# Designing a minibinder against a fungal crotonase core protein

A lone tyrosine is the only aromatic residue at this site on a putative crotonase core protein from Botryosphaeriaceae. Beside it runs the target's C-terminal strand. What should a 90-residue minibinder offer such a surface? All structures and outcomes here are computational: a model's assessment of the interface decides each verdict, with no assay behind it.

Target: MQFTTVATILAGAAAVAAAPTPSTLQSFNVEGLKWSTTPSQTQVSFDFNDPNSGIKTNCYWSPVLIGGVYTCNNNDNVKYAFNDDMTQMSVAVTFPKGTLDDSDAYYIANGTAATAKTCQGTTAGQDCQGAPHIFLTINEIQGVA

Starting binder: NSSSEVSVTIRLPKPGEVPVTAKVISLKVEPGKELILHFKVGGGPFEMTPYMRVPEASEEDEEELEKLKEKFRALMERMRKLAELLAKQQ

Predicted complex (target, then binder):
């Protein structure tokens, strides 16, 4: 009974007509990505813009650690992470309700892109920057209800 | 923590990634009092991964199960439409 009931749920296909959906999805924008590394820590900053939701925020953190996930300073809906050598970055945006549809569900979109890092040596370690504009194409969306 | 939860993740495969076979279904039963359903459905230009958590107490409640089925069905349809937008973006 339990297994059969579960299988029926997963086999269900009938769909209710969905609310209007936006006509396009746009990439996230990261601008001015830079970080400075010393023997004791790495600190990072950038500006973020999501045209889909209208979210704009700045993001900075110290210390950046392997496997860390950080939240942008004035918007808890924007989280970001880097791979170990800072050659890739990912951003996850929790869309405010009404951004993609008018349902009770909420949506989290992820985008990942290369940083195109360039680094210069300093007395304390090194200073690095990414491309002036990094466009993160959304490649994953999670809906939760 | 006894509330039911449904989520669906849609993902575009990376270039060079091995395509998921048409349908791969797995059922996981976790220790304790919750039944967790985790599925992977392939096909077309995207991968869809439904996840559903059903507290053990809710398994015997037909009204609660019907509500969960409706939430799942509605979310799956909304995510299918978003997958089309993802495909157009790429």
């Amino acid at each position: 009974m339990q297994f059969t009931t579960v299988a029926t749920i997963l086999a269900g296909a009938a769909a209710v007509a969905a609310a209007p959906t936006p006509s396009t999805l746009q990439s996230f924008n990261v601008e001015g990505l830079k970080w400075s590394t010393t023997p004791s820590q790495t600190q990072v900053s950038f500006d973020f813009n999501d045209p889909n939701s209208g979210i704009k925020t700045n993001c900075y953190w110290s210390p950046v650690l392997i496997g860390g996930v950080y939240t942008c300073n004035n918007n808890d809906n924007v989280k970001y992470a880097f791979n170990d050598d800072m050659t890739q970055m990912s951003v996850a945006v929790t869309f405010p309700k009404g951004t993609l549809d008018d349902s009770d569900a909420y949506y989290i979109a992820n985008g990942t892109a290369a940083t195109a890092k360039t680094c210069q040596g300093t007395t304390a370690g090194q200073d690095c920057q990414g491309a002036p504009h990094i466009f993160l194409t959304i490649n994953e969306i999670q809906g939760v209800a | 923590n006894s509330s039911s939860e449904v989520s669906v993740t849609i993902r575009l495969p990376k270039p060079g990634e091995v395509p998921v076979t048409a349908k791969v279904i797995s059922l996981k039963v976790e220790p304790g009092k919750e039944l967790i359903l985790h599925f992977k459905v392939g096909g077309g230009p995207f991968e869809m991964t439904p996840y559903m958590r059903v507290p053990e107490a809710s398994e015997e409640d037909e009204e609660e199960l019907e509500k969960l089925k409706e939430k799942f069905r509605a979310l799956m349809e909304r995510m299918r439409k978003l997958a089309e937008l993802l495909a157009k973006q790429q």

At the start, binder Val6, Val8, Ile10 and Leu12 form backbone hydrogen bonds with target Ala145, Gly143, Ile141 and Asn139. The binder's second helix lies alongside, with Met79 and Leu82 against that tyrosine, Tyr107. Every mutation is made in the binder, and each mutant is compared with the parent, the best design so far.

## 1. Four positions in the second helix

What happens on changing leucine 65 to methionine, lysine 71 to tyrosine, methionine 79 to glutamate and leucine 82 to isoleucine?

Prediction: The calculation strongly disfavors this mutant and finds no reliable pose. In the parent, Met79 and Leu82 cover target Tyr107 and Ile141, and Lys71 touches Ala145. Burying glutamate in that hydrophobic patch is a plausible cost, though the four changes cannot be separated.

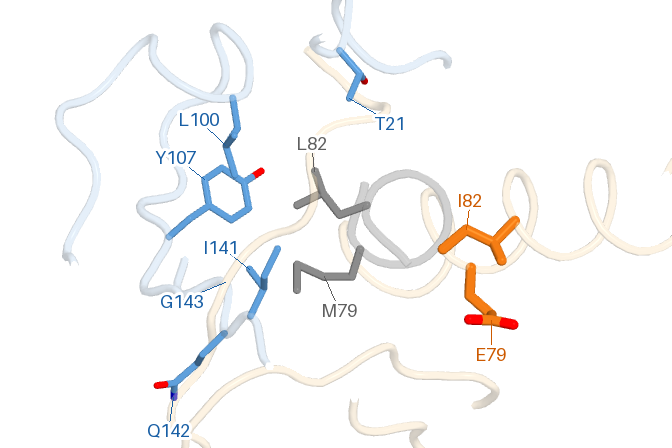
Methionine 79 to glutamate and leucine 82 to isoleucine, overlaid on the parent's pose near target Tyr107 and Ile141, with old side chains gray, new ones orange and target residues blue. The close-ups each come from a single predicted structure, whose polar contacts are dashed; the discussion ignores those that don't recur across predictions.

## 2. One position in each helix

What about serine 58 to alanine with alanine 74 to glutamate?

Prediction: The pair is computed to be favorable and becomes the parent. Neither position holds a steady target contact before or after, so the effect may be indirect. The pose shifts, binder Thr9 reaches target Gln142, and binder Gln90 gains a backbone hydrogen bond with target Leu25.

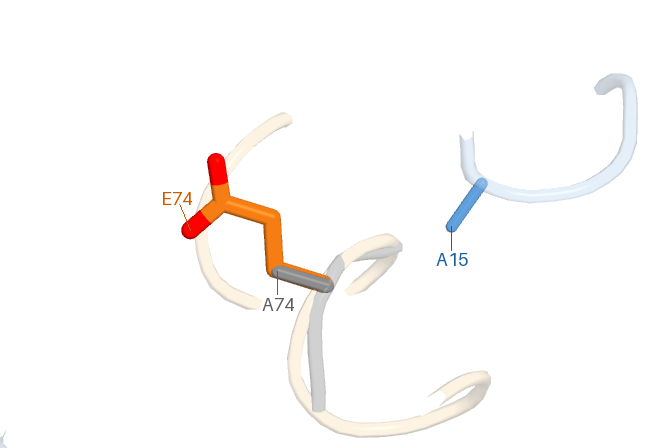
Alanine 74 to glutamate, with target Ala15.

## 3. Positions 75 and 78

How does the helix take leucine 75 to phenylalanine and arginine 78 to isoleucine?

Prediction: This is computed to be very unfavorable, with no dependable placement. Binder Leu75 rests on target Gly143, and Arg78 on Ser103. A ring may fit poorly so close to the target backbone, while isoleucine cannot match arginine's polar reach.

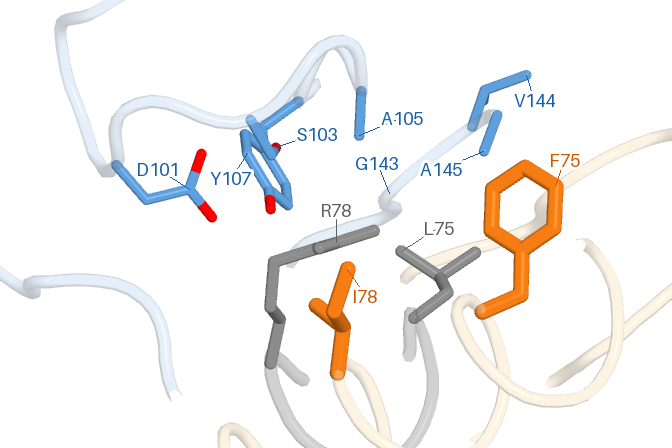
Leucine 75 to phenylalanine and arginine 78 to isoleucine, overlaid on the parent's pose near target Asp101, Ser103 and Gly143.

## 4. Positions 7 and 71

What follows from serine 7 to tryptophan and lysine 71 to arginine?

Prediction: The mutant is disfavored by the calculation. Trp7 keeps serine's contact with target Val144, Arg71 hydrogen-bonds to the Ala145 backbone, and Leu75 reaches both. But binder Glu5, Val6 and Thr9 lose packing, suggesting that the additions disturb the paired strand.

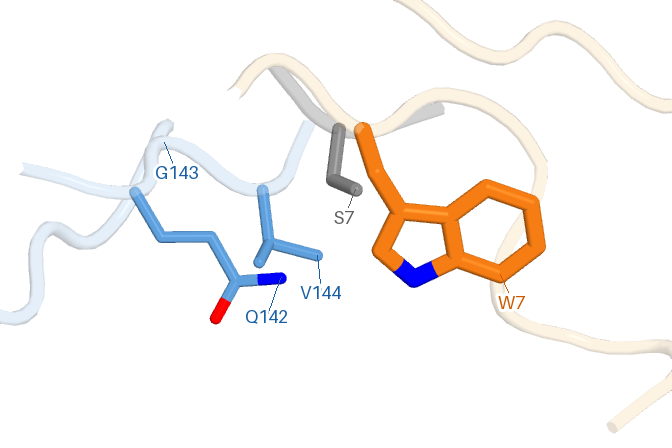
Serine 7 to tryptophan, beside target Gln142, Gly143 and Val144.

## 5. Positions 11 and 69

Where do arginine 11 to isoleucine and lysine 69 to methionine lead?

Prediction: The result is computed to be highly unfavorable. Binder Arg11 lies against target Glu140, which isoleucine only grazes; position 69 has no steady contact either way. As the pose shifts, binder Ile10 loses its packing on Ile141. Removing a positive charge beside the glutamate may contribute.

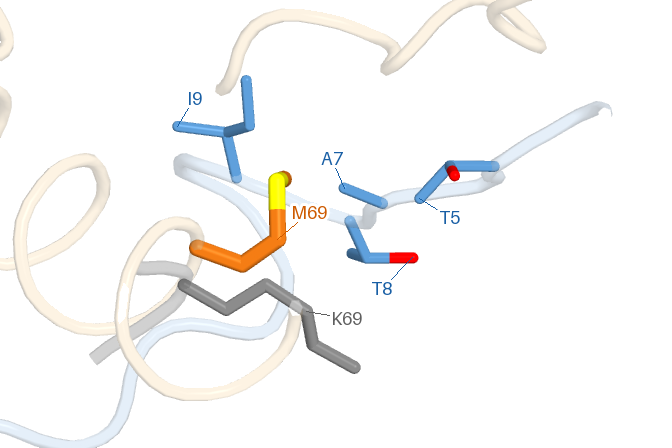
Lysine 69 to methionine, near target Thr5, Thr8 and Ile9.

## 6. Along the first two strands

Suppose we change isoleucine 10 to phenylalanine, leucine 12 to arginine, isoleucine 25 to tyrosine and serine 26 to methionine?

Prediction: The set is heavily disfavored by the calculation. Positions 10 and 12 keep their backbone bonds, and Arg12 adds packing on target Asn139, but Phe10 lacks isoleucine's packing on Ile141. Positions 25 and 26 stay off the target. Backbone pairing alone appears insufficient.

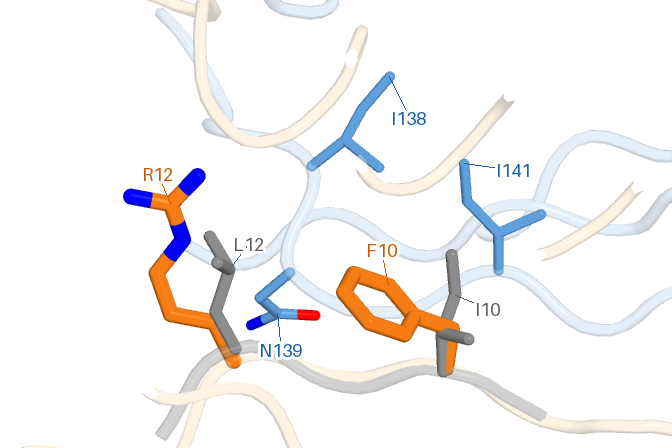
Isoleucine 10 to phenylalanine and leucine 12 to arginine, with target Ile138, Asn139 and Ile141.

## 7. Two lysines

What comes of lysine 28 to phenylalanine and lysine 81 to isoleucine?

Prediction: The calculation is indifferent, and the parent stays. Binder Ile81 finds target Thr21, position 28 remains out of contact, and binder Gln90 loses its bond to Leu25. A new hydrophobic contact need not bring a net gain.

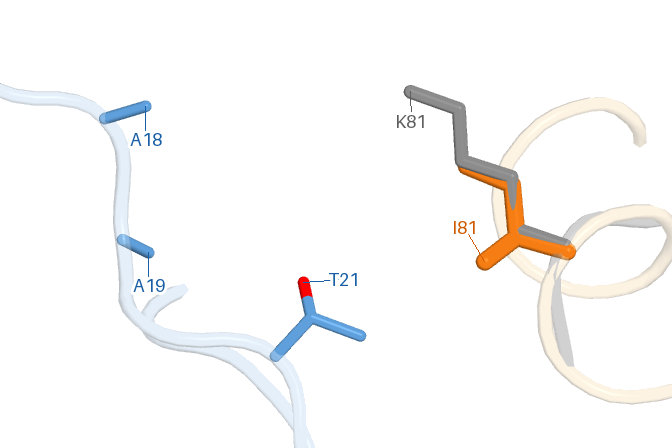
Lysine 81 to isoleucine, near target Ala18, Ala19 and Thr21.

## 8. Strand, loop and helix

How about valine 6 to leucine, arginine 11 to threonine, glutamate 30 to leucine and arginine 73 to leucine?

Prediction: Together they are computed to be unfavorable. Binder Leu6 preserves valine's contacts with target Ala145, and Thr11 hydrogen-bonds to Glu140; the other two positions make no steady contact. The shifted pose loses packing on target Val144 and Gln142, which may outweigh the new bond.

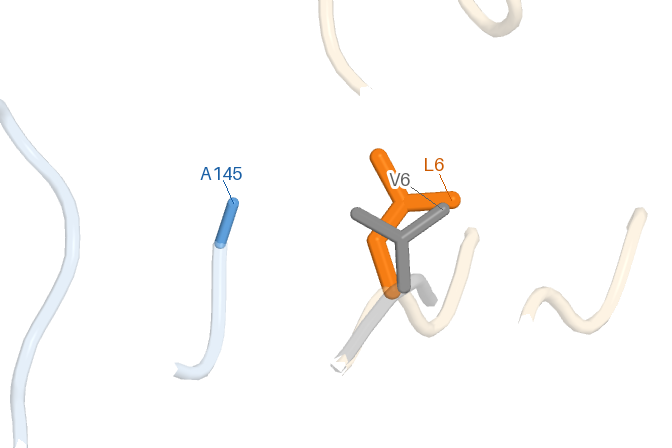
Valine 6 to leucine, beside target Ala145.

## 9. Strand and helix together

What if we make valine 6 to alanine, isoleucine 10 to methionine, arginine 78 to aspartate and leucine 86 to isoleucine?

Prediction: The calculation strongly disfavors them, leaving the pose uncertain. In the parent, binder Ile10 and Leu86 both touch target Ile141. Alanine and methionine remove two β-branched residues well suited to a strand, and Asp78 might repel target Asp101. No single cause is established.

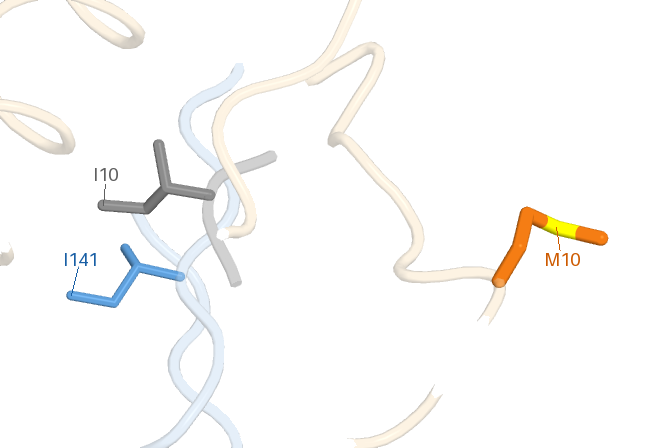
Isoleucine 10 to methionine, overlaid on the parent's pose at target Ile141.

## 10. The end of the second strand

What do lysine 28 to isoleucine and valine 29 to isoleucine do?

Prediction: They are computed to be about neutral and are not kept. Neither position steadily touches the target. In a shifted pose, binder Arg78 gains a hydrogen bond to target Tyr107 while Gln90 loses its bond to Leu25, perhaps an even trade.

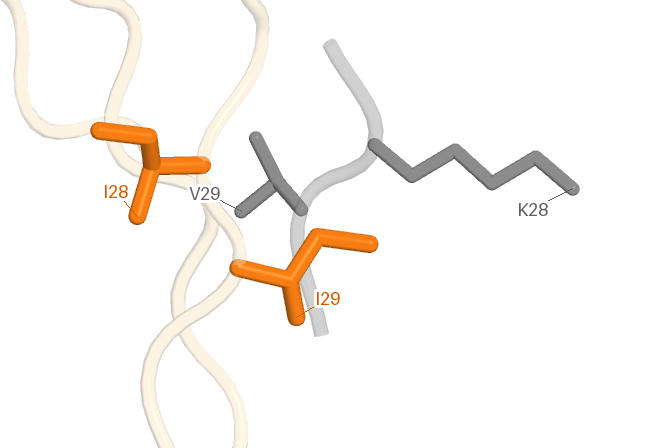
Lysine 28 to isoleucine and valine 29 to isoleucine, with the parent overlaid on the new pose and no target residue close enough to draw.

## 11. Four leucines

What happens with leucine 35 to methionine, leucine 37 to alanine, leucine 75 to tyrosine and leucine 85 to phenylalanine?

Prediction: This mutant is computed to be very unfavorable and has no credible pose. Rings replace the leucines that meet target Gly143, Pro22 and Leu25, possibly crowding them. Ala37 could also weaken packing around the binder's third strand.

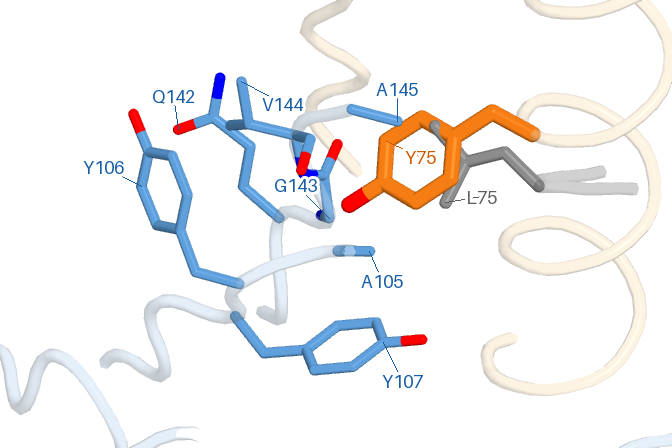
Leucine 75 to tyrosine, overlaid on the parent's pose near target Tyr107, Gly143 and Val144.

## 12. Positions 11, 12, 73 and 82

How do arginine 11 to glutamate, leucine 12 to glutamate, arginine 73 to histidine and leucine 82 to phenylalanine fare?

Prediction: They are sharply disfavored by the calculation, and no trustworthy complex emerges. Two acids near target Glu140 would invite repulsion. Phenylalanine may also overfill the space where binder Leu82 meets target Leu100 and Tyr107.

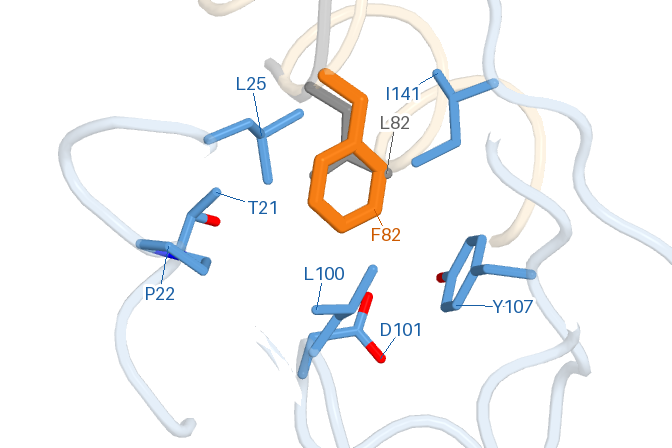
Leucine 82 to phenylalanine, among target Leu25, Leu100, Tyr107 and Ile141.

## 13. Positions 79 and 89

What about methionine 79 to valine with glutamine 89 to arginine?

Prediction: The pair is computed to be highly unfavorable, without a reliable pose. Binder Met79 spans target Tyr107 and Ile141 through Gly143, probably beyond valine's reach. Gln89 hydrogen-bonds to the target's Ile138 backbone, a fit that the longer arginine may not reproduce.

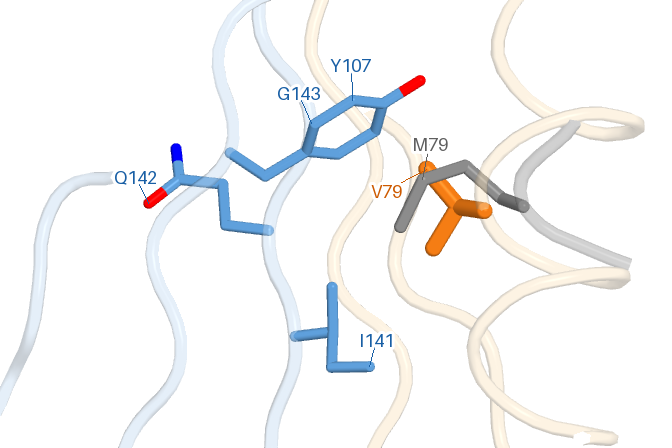
Methionine 79 to valine, with target Tyr107, Ile141, Gln142 and Gly143.

## 14. Positions 11 and 39

Where do arginine 11 to tyrosine and phenylalanine 39 to valine take us?

Prediction: The calculation strongly disfavors this mutant and cannot place it with confidence. Tyrosine removes the positive charge beside target Glu140. Binder Phe39 has no steady target contact in the parent, but shrinking it might loosen the fold.

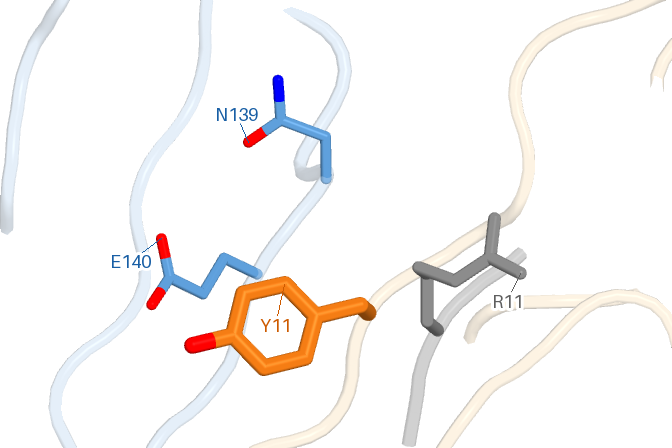
Arginine 11 to tyrosine, near target Asn139 and Glu140.

## 15. Neighbors in the second strand

What follows from leucine 27 to proline and lysine 28 to aspartate?

Prediction: The computed outcome is essentially unchanged, so the parent remains. The pose shifts, but neither position engages the target before or after. Proline often disrupts strands, so this tolerance suggests that the interface depends little on this stretch.

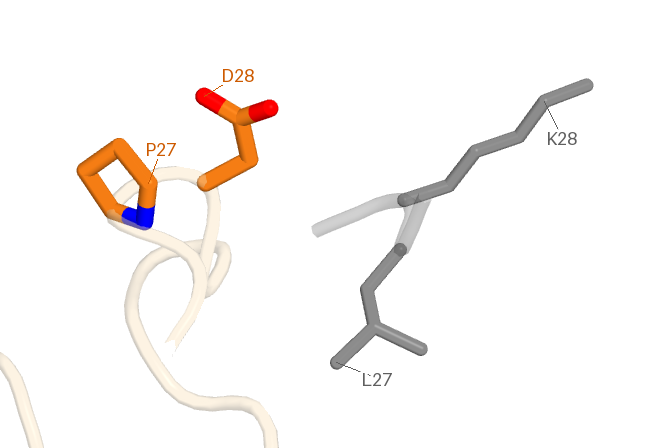
Leucine 27 to proline and lysine 28 to aspartate, with the parent overlaid on the new pose and no target residue within drawing range.

## 16. Positions 6, 11, 75 and 78

Suppose we try valine 6 to glutamine, arginine 11 to glutamine, leucine 75 to threonine and arginine 78 to methionine?

Prediction: These are heavily disfavored by the calculation, with no convincing pose. The parent's side chains meet target Ala145, Glu140, Gly143 and Ser103, respectively. Making two hydrophobic contacts polar while removing two positive charges may erode both packing and charge complementarity.

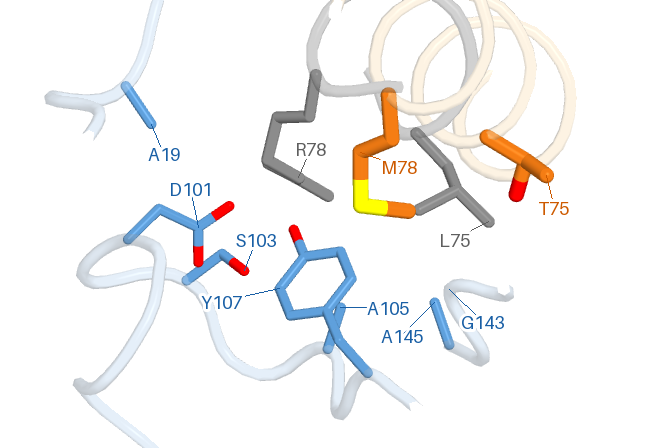
Leucine 75 to threonine and arginine 78 to methionine, overlaid on the parent's pose near target Asp101, Ser103 and Gly143.

## 17. Positions 9, 11, 77 and 85

What comes of threonine 9 to phenylalanine, arginine 11 to asparagine, glutamate 77 to arginine and leucine 85 to isoleucine?

Prediction: The combination is computed to be unfavorable. Phe9 keeps target Glu140 and Gln142, Arg77 reaches Val16, and Ile85 slides from Pro22 toward Ser23 and Thr24. However, Asn11 only brushes Glu140, and binder Ile10 loses its packing on Ile141. Peripheral gains seem not to repay central losses.

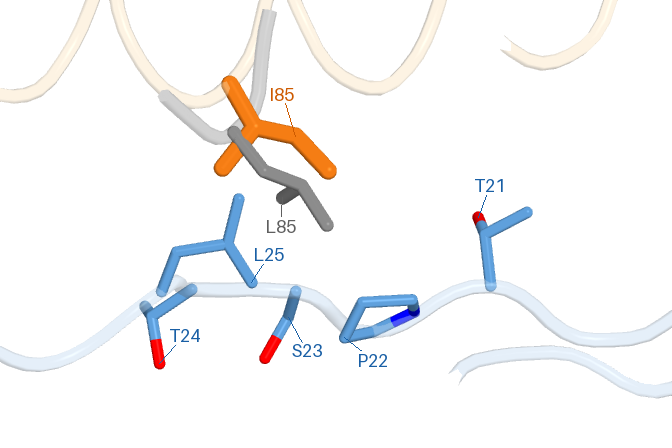
Leucine 85 to isoleucine, along target Thr21 through Leu25.

## 18. Positions 5, 35, 79 and 82

How about glutamate 5 to aspartate, leucine 35 to methionine, methionine 79 to phenylalanine and leucine 82 to arginine?

Prediction: The calculation strongly disfavors the set, and the pose is unresolved. A rigid ring replaces flexible Met79, and a charge replaces Leu82 against target Leu100 and Tyr107. Either could spoil this patch, as with the earlier substitutions here.

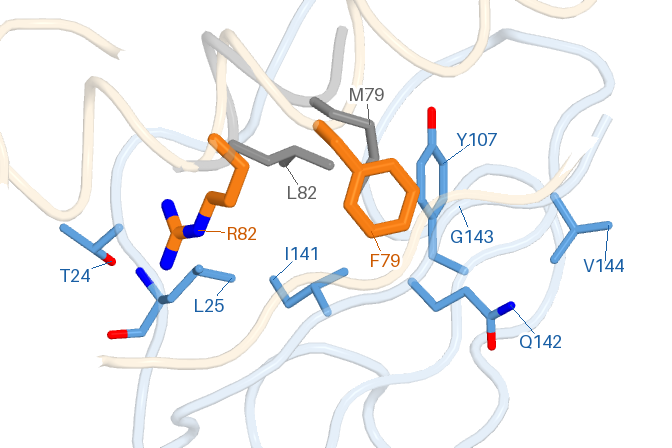
Methionine 79 to phenylalanine and leucine 82 to arginine, overlaid on the parent's pose near target Tyr107 and Ile141.

## 19. Positions 5, 12, 67 and 86

What happens with glutamate 5 to arginine, leucine 12 to lysine, lysine 67 to glutamate and leucine 86 to isoleucine?

Prediction: This mutant is strongly favored by the calculation and becomes the parent. Arg5 gives up target Val144, Lys12 keeps the backbone bond to Asn139, and Glu67 makes no steady contact. Ile86 retains Ile141 while exchanging Leu25 and Ile138 for Asn139.

The pose shifts, and binder Val29, Glu30 and Glu59 engage target Gln2, which may explain part of the gain. No mutation can take sole credit; Ile86 also appeared in the strongly disfavored mutant 9.

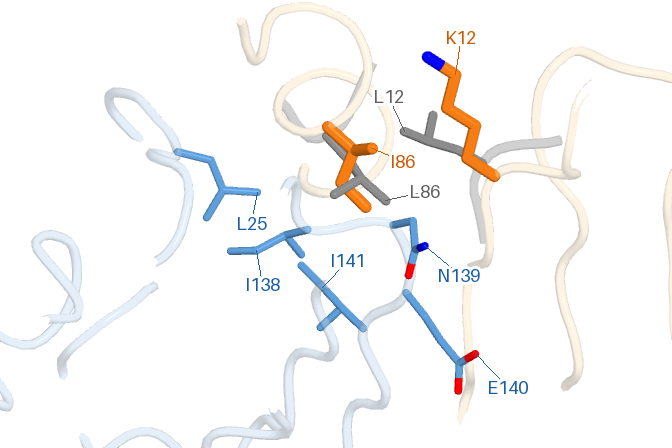
Leucine 12 to lysine and leucine 86 to isoleucine, with target Leu25, Asn139 and Ile141.

## What does this target want?

The best design combines the mutations of mutants 2 and 19. It is strongly favored over the start, and its interface is predicted with confidence.

Final binder: NSSSRVSVTIRKPKPGEVPVTAKVISLKVEPGKELILHFKVGGGPFEMTPYMRVPEAAEEDEEELEELKEKFRELMERMRKLAELIAKQQ

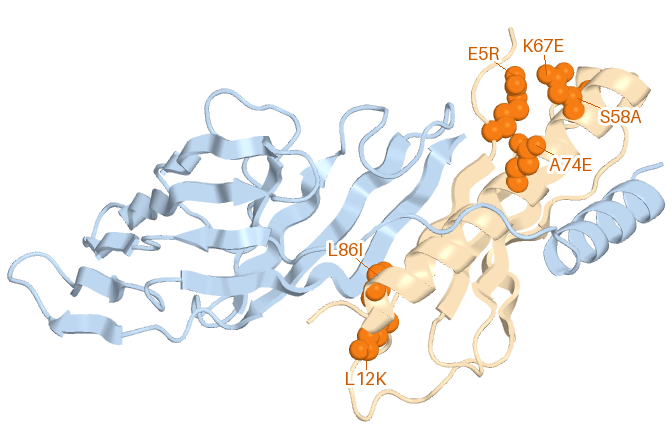
The final complex, with the target pale blue, the binder pale orange and side chains that differ from the start shown as orange spheres.

The predictions favor a binder strand that pairs through positions 6, 8, 10 and 12 with target Asn139 to Ala145, with Ile10 against Ile141 and Arg11 beside Glu140. Every mutant replacing Arg11 is disfavored, although each carries other changes too.

On the helix, they favor flexible Met79 and aliphatic Leu82 over target Tyr107 and Ile141, with Leu75 at Gly143 and Ile86 at Ile141. Polar residues border this patch: binder Arg78 forms a salt bridge with target Asp101, and Gln89 bonds to the Ile138 backbone. In the final model, hydrophobic binder residues including Leu35, Leu37, Phe39 and Phe72 also cradle the target's N-terminal helix, though no mutant isolates their contribution.

As far as these combined mutations show, the predictions argue against rings at binder positions 10, 75, 79 and 82, charges at 79 and 82, acids at 11 and 78, and peripheral contacts gained at the expense of packing along the paired strand.